The target was the ubiquinone biosynthesis protein COQ4 from Bacteroidota. Its site combined a largely hydrophobic helical surface with loops and neighboring helices rich in polar and charged side chains. A 63-residue minibinder covered it, mainly through its second and fourth helices.

Target sequence: MYKRIIDLRSRLLVYLTHHLALPVLRIIRKPQVFPYSKKQLLHFPPGTLGRDLVEMLEQNEFELLTHYAKHDMKHIILGYPTTDEGEVSLQAFMLGNRHLSFPVISTILYGIATMPEYWKAFYKAYRRGRKSATISHWQWFEIVHQPTHLLRQNLQNK

Starting binder sequence: QSIEELLRERGPGFFYRVARRLLQEIDRGDLDAARRDLARLSREGDAEEVFQVVLFAFSMAFD

Folding the sequences together gives this model.
């Protein structure tokens, strides 16, 4: 009986991901499209956010995700790596930075449960977010032209 | 990087990279590719891994 319950839970989870989660992800996709291509970003001056973005994409063999470029730019400005613990740290920063949502909280809770070796890093990221200027309202498509180091200084200007 | 390579390596960014791959497929409108990748993860991993990938995808998308 216990094994059958685990098997049923697993089948239900897979069913829900195919029939609910993926359609929801499509629906919540933001309509705004990042206005620059990789080619255009390669011509940005070195040290700008746009140049750092395309260099990160090339180094990791990532494609530019035109509906999700804001997230990639957050990795660059905040300095969190493109690893599983880096992603949880980024979400912990965003929670401290006053961005509250169910996915953010759920991701942080899951990271706490599965990555105990990074608890100090997650808390440090949360505290940094509390101490930083709120970034949700930044003009993310316009700041791509600015030097990354100046944007990082702006985090400290509450 | 293919889903097969990601599953074989299971490196330190495994869940992030699978989630990013799903968003790439959704970004181009290919829900069938996203479904196939999740089905592959369910067969060669487990339901908890599927859940973690989906959580990362939502947290990135809700950004």
């Amino acid at each position: 009986m216990y094994k059958r319950i685990i098997d049923l839970r697993s089948r239900l989870l897979v069913y829900l991901t195919h029939h609910l989660a993926l359609p929801v992800l499509r629906i919540i996709r933001k309509p705004q499209v990042f206005p620059y291509s990789k080619k255009q970003l390669l011509h940005f001056p070195p040290g700008t956010l746009g140049r750092d973005l395309v260099e990160m994409l090339e180094q990791n063999e990532f494609e530019l995700l035109t509906h999700y470029a804001k997230h990639d730019m957050k990795h660059i400005i905040l300095g969190y790596p493109t690893t599983d613990e880096g992603e949880v740290s980024l979400q912990a920063f965003m929670l401290g930075n006053r961005h509250l949502s169910f996915p953010v909280i759920s991701t942080i809770l899951y990271g706490i449960a599965t990555m105990p070796e990074y608890w100090k890093a997650f808390y440090k990221a949360y505290r940094r977010g509390r101490k930083s200027a709120t970034i949700s309202h930044w003009q993310w498509f316009e700041i791509v032209h600015q030097p990354t180091h100046l944007l990082r200084q702006n985090l400290q200007n509450k | 990087q293919s889903i097969e390579e990601l599953l074989r390596e299971r490196g330190p960014g495994f869940f992030y990279r699978v989630a990013r791959r799903l968003l790439q497929e959704i970004d181009r409108g290919d829900l069938d590719a996203a479904r196939r990748d999740l089905a592959r993860l369910s067969r060669e991993g487990d339901a908890e891994e599927v859940f973690q990938v989906v959580l990362f995808a939502f947290s990135m998308a809700f950004d």

All structures were modelled, and all effects on binding were predicted from them rather than measured. Each trial made replacements in the best binder so far, called the parent sequence.

The first trial put tyrosine in place of Leu23 and leucine in place of Ser59, and was strongly disfavored by the calculation. Leu23 had rested against target Tyr68, and Ser59 against target Gln91 and Pro103. The variant could not be placed reliably, so crowding by either larger side chain remained only a possible cause.

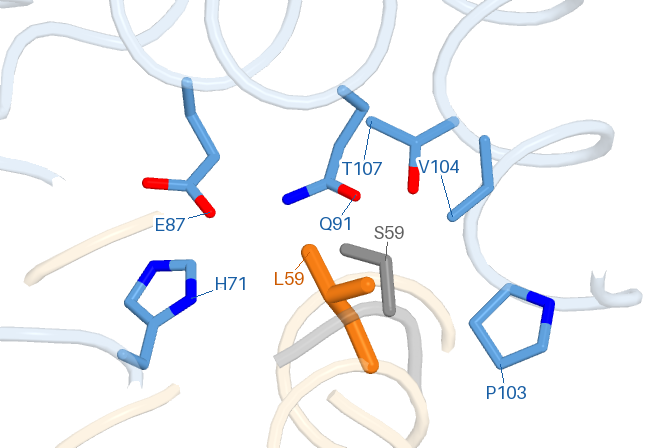
Leucine in place of Ser59, with the old side chain gray, the new one orange, and target residues including Gln91 and Pro103 blue. These views use one predicted model apiece and draw its polar contacts as dashes; only those that persist from model to model count as bonds in the text.

Threonine in place of Ala47 left predicted affinity about the same. This fourth-helix position kept its contact with target Ser10 and gave up target Leu13, apparently at little cost.

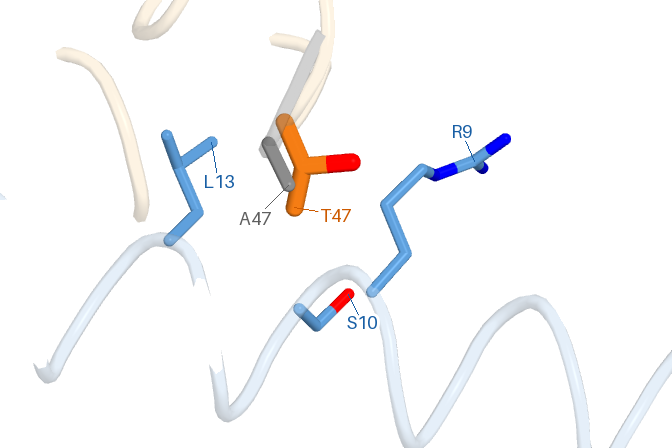
Threonine in place of Ala47, beside target Arg9, Ser10 and Leu13.

The calculation was also indifferent to valine in place of Phe51. The smaller side chain still met target Tyr110 but no longer reached target Leu13, suggesting that the ring was dispensable.

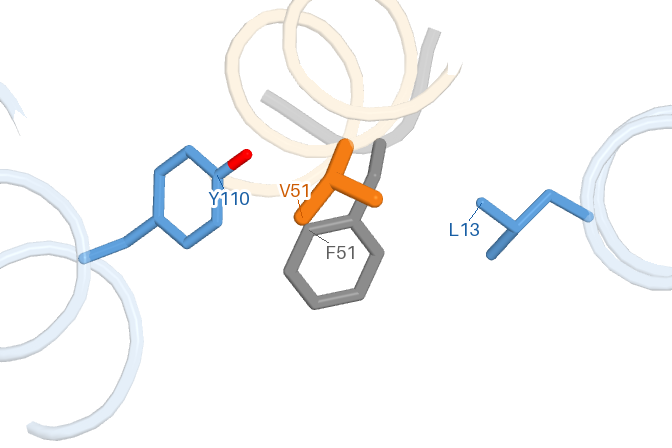
Valine in place of Phe51, with target Leu13 and Tyr110.

Aspartate in place of Gln52, with tyrosine in place of Met60, was expected to reduce affinity. Asp52 preserved the hydrogen bond to target Tyr110. Tyr60 left target Glu87, reached target Leu65 and Tyr68, and hydrogen-bonded to target Asp72, while binder Phe56 and Phe58 each lost some packing. The bulky ring may have unsettled the fourth helix, though the new charge could also have contributed.

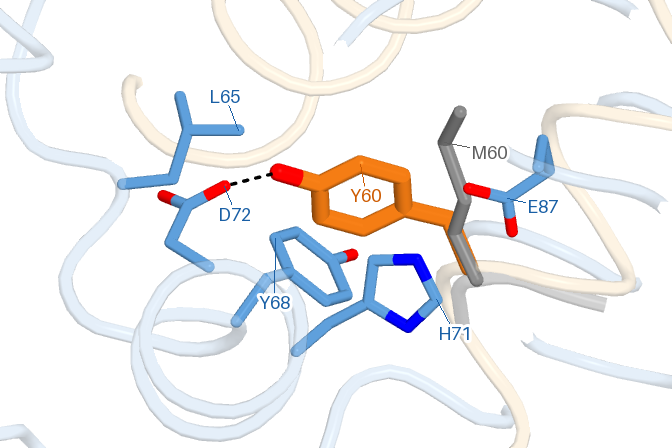
Tyrosine in place of Met60, among target Leu65, Tyr68, His71, Asp72 and Glu87.

Valine in place of Ala39, on the third helix, made no appreciable difference to the prediction. Both side chains only grazed target His18.

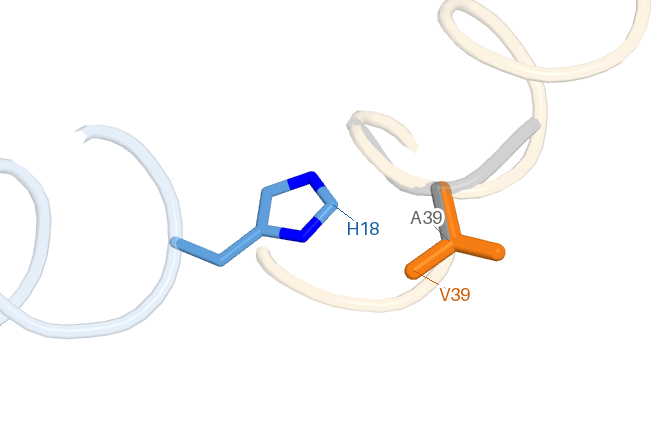
Valine in place of Ala39, near target His18.

A trial combining leucine in place of Ala47 with tryptophan in place of Phe58 was neither favored nor disfavored. Leu47 kept target Leu13 but lost target Ser10. Trp58 stayed against target Val24, Leu25 and Pro103 while trading target Ala21 and Ile28 for Phe102, plausibly an even exchange of hydrophobic surface.

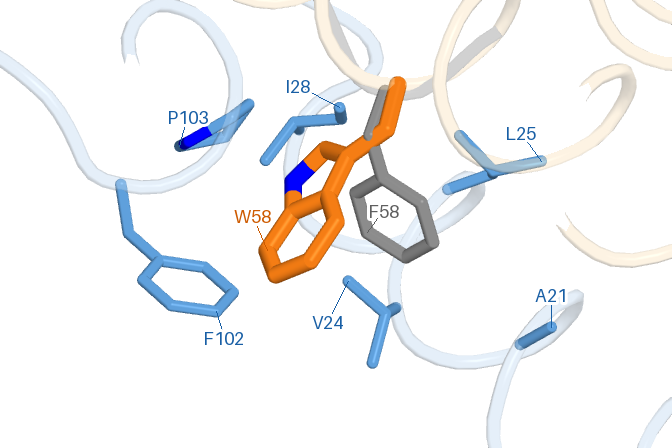
Tryptophan in place of Phe58, with target Val24, Leu25, Phe102 and Pro103.

Asparagine in place of Asp63 was expected to enhance affinity, and this variant succeeded the starting design as the parent sequence. The binder's terminal residue gave up a salt bridge to target Lys74 and hydrogen-bonded to target Gln91 and His99, while binder Ser59 gained bonds to target Gln91 and Thr107. An amide can both donate and accept hydrogen bonds, which may have suited this polar patch.

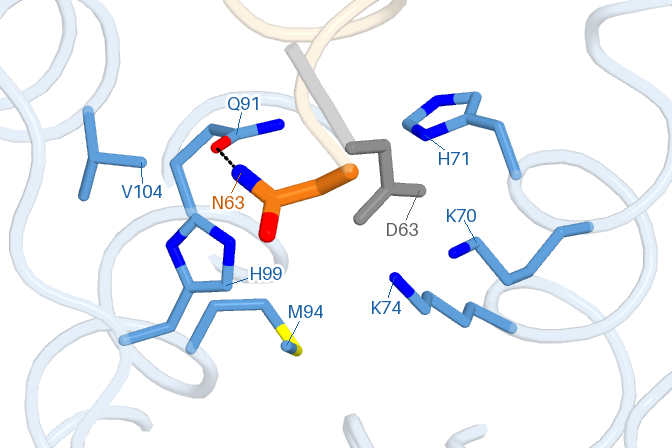
Asparagine in place of Asp63, among target Lys74, Gln91, Met94 and His99.

Methionine in place of Phe15, together with proline in place of Ala57, was disfavored. Position 15 lost its packing and backbone hydrogen bond with target Asp84. Pro57 touched target Leu25, but the backbone of binder Leu55 lost its bond to target Thr107, consistent with proline distorting the fourth helix. The two effects were not separated.

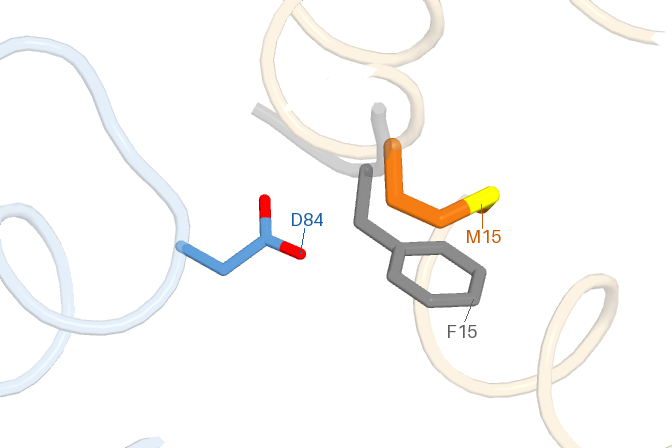
Methionine in place of Phe15, beside target Asp84.

With alanine in place of Asp27 and arginine in place of Ser42, computed affinity hardly moved. Ala27 forfeited the hydrogen bonds to target Thr66 and His67, while Arg42 settled against target Val14. Either those bonds contributed little or gains elsewhere offset them.

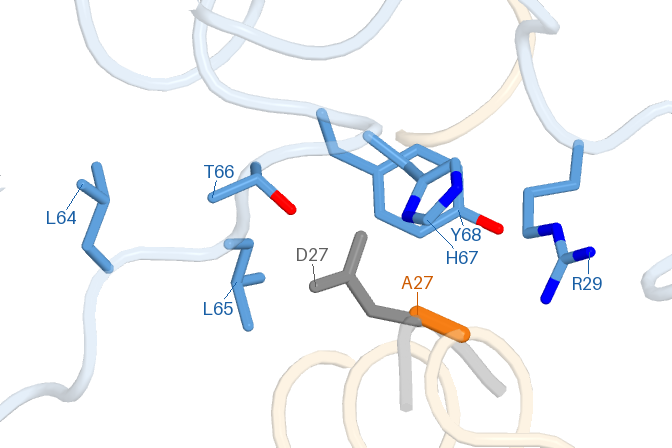
Alanine in place of Asp27, with target Arg29, Thr66, His67 and Tyr68.

Tryptophan in place of Leu38 was likewise neutral in the calculation. The ring stayed on target Leu22 and exchanged target His18 for Thr17, so extra bulk on the third helix appeared tolerated but unrewarded.

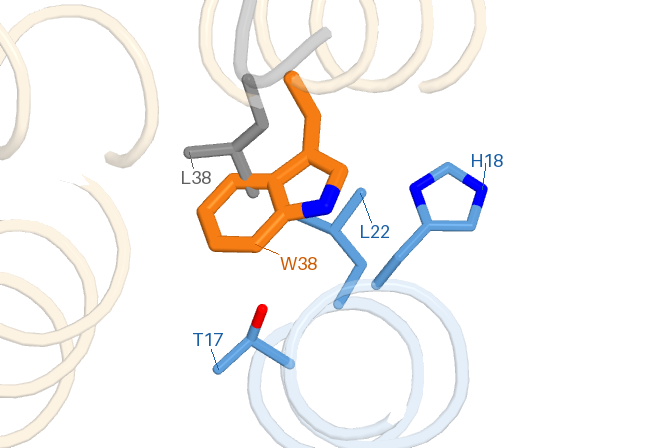
Tryptophan in place of Leu38, near target Thr17, His18 and Leu22.

Histidine in place of Phe56 was expected to reduce affinity sharply. Phenylalanine had lain against target Asp84, Glu87, Val88 and Thr107, of which histidine retained only Glu87. Binder Ser59, Met60 and Asn63 also lost contacts. The larger, nonpolar ring probably seated this part of the fourth helix, despite the acidic residues nearby.

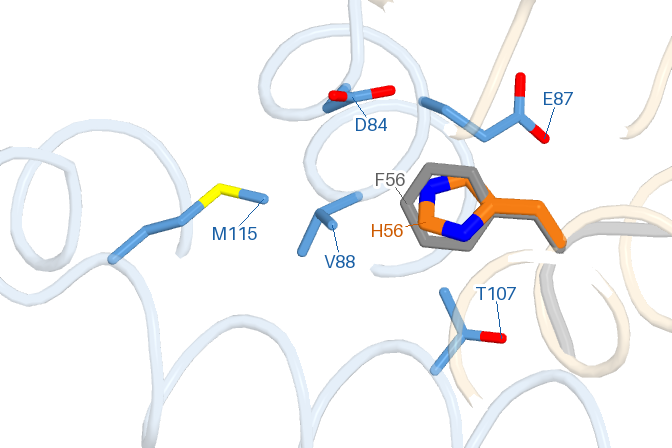
Histidine in place of Phe56, among target Asp84, Glu87, Val88 and Thr107.

Phenylalanine in place of Arg35 left the prediction essentially unchanged. It kept target Leu22 and added target His18, suggesting that this third-helix position did not need a positive charge.

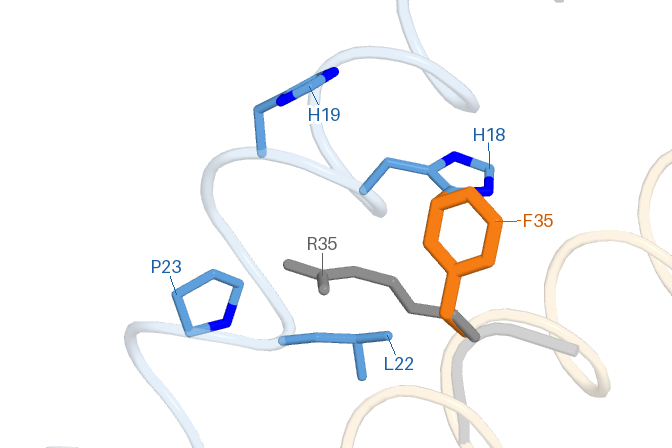
Phenylalanine in place of Arg35, beside target His18 and Leu22.

Serine in place of Gly13 was favored by the calculation and entered the parent sequence. Glycine, in the loop before the second helix, had only brushed target residues 82 to 84, whereas serine hydrogen-bonded to the backbone of target Thr82. Binder Gln24 and Arg28 also gained polar contacts with target Glu63. These additions apparently outweighed binder Asn63 parting from target His99.

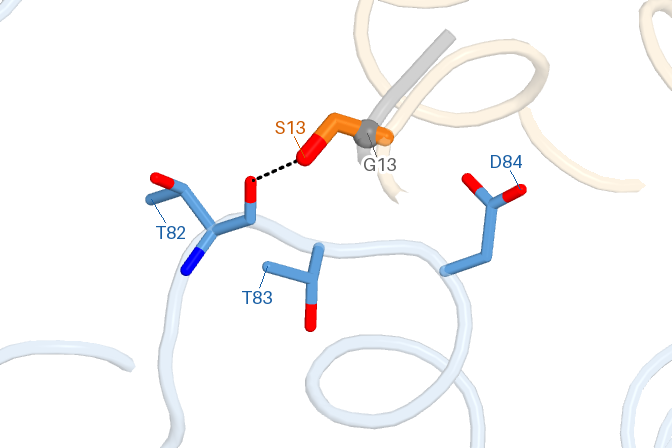
Serine in place of Gly13, with target Thr82, Thr83 and Asp84.

Alanine in place of Phe15, paired with aspartate in place of Phe62, was expected to enhance affinity, and both were carried forward. Ala15 kept the backbone hydrogen bond to target Asp84 without a ring. Asp62 left target Ile28, remained against target Pro103, and hydrogen-bonded to target His99 and Ser101. A polar side chain plausibly matched that loop better, but neither replacement could be credited alone.

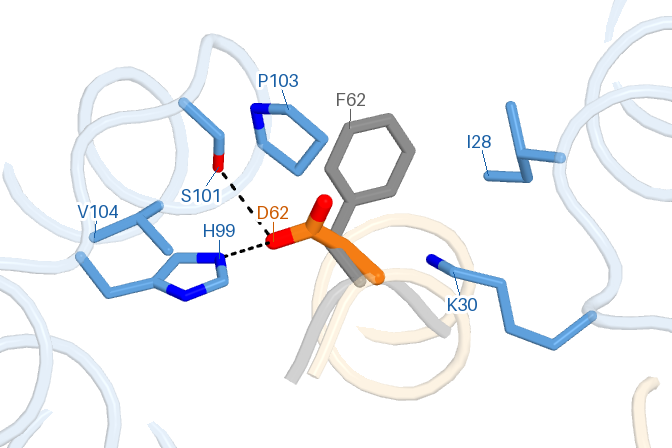
Aspartate in place of Phe62, among target Ile28, His99, Ser101 and Pro103.

Alanine in place of Phe14 and arginine in place of Gln24 were jointly disfavored. Phe14 had made little contact, and Arg24 turned a hydrogen bond with target Glu63 into a salt bridge. However, binder Pro12 and Ala15 lost their backbone bonds to target Asp84, and binder Ser13 now bonded to target Thr82 through its backbone instead of its side chain. Rearrangement of this segment may have cost more than the salt bridge returned.

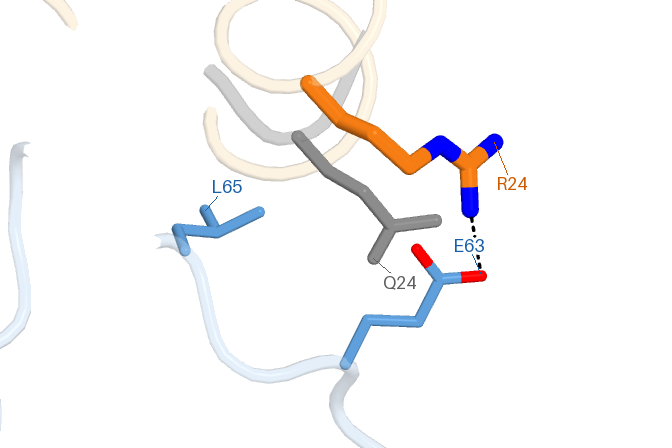
Arginine in place of Gln24, beside target Glu63 and Leu65.

For glutamate in place of Leu31, no real change in affinity was expected. Packing against target Arg26 became a salt bridge, whose benefit may have been cancelled by the cost of removing water from the charges.

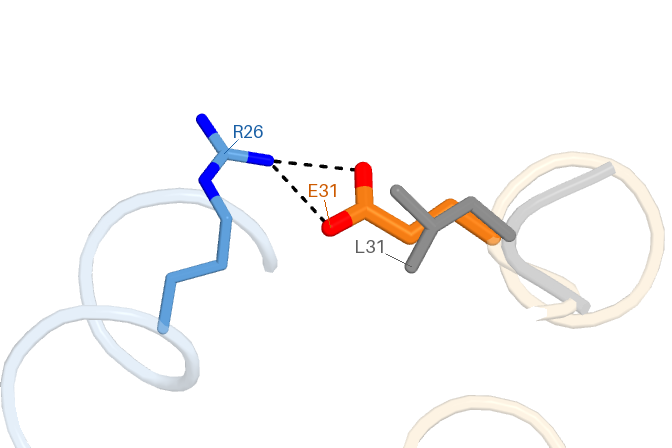
Glutamate in place of Leu31, with target Arg26.

Alanine in place of Leu23, with asparagine in place of Asp27, came out about level with the parent sequence in the calculation. Ala23 lost target Leu25 but still met target Tyr68. Asn27 preserved the bonds to the backbone of target Thr66 and His67, which may explain why so little changed.

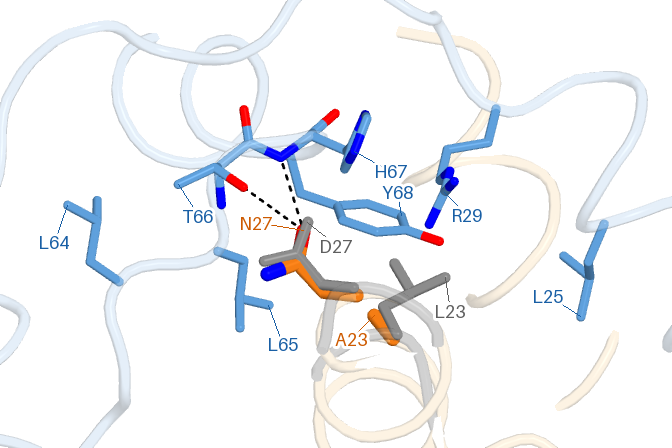
Asparagine in place of Asp27 and alanine in place of Leu23, near target Leu25, Thr66, His67 and Tyr68.

The best design overall carried Ser13, Ala15, Asp62 and Asn63, and none of the neutral replacements. The calculation strongly favored it over the start, and its interface was modelled with confidence.

Final binder sequence: QSIEELLRERGPSFAYRVARRLLQEIDRGDLDAARRDLARLSREGDAEEVFQVVLFAFSMADN

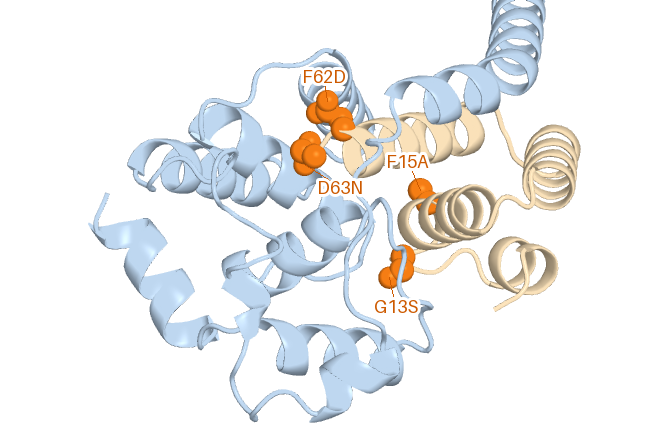
The final complex, with the target pale blue, the binder pale orange, and side chains that differ from the start as orange spheres.

Overall, the predictions favored a hydrophobic fourth helix with polar contacts at its end. Binder Phe56 was the clearest anchor, while position 58 accepted either large aromatic residue tried and position 51 accepted valine. At the C terminus, asparagine was preferred at 63, facing target Gln91, and aspartate at 62, facing target His99 and Ser101, was favored in combination with Ala15. Before the second helix, the calculation preferred serine at 13 and appeared to reward intact backbone bonds to target Asp84. Binder Tyr16, Arg17 and Arg20 lay against target Phe62 but were never varied.

The changes to avoid, according to the predictions, were histidine at binder position 56 and, with less certain blame because they came in pairs, bulky residues at 23, 59 or 60, proline within the fourth helix, and disturbance around Phe14. Extra bulk on the third helix and replacements that formed salt bridges directly brought no expected gain in affinity.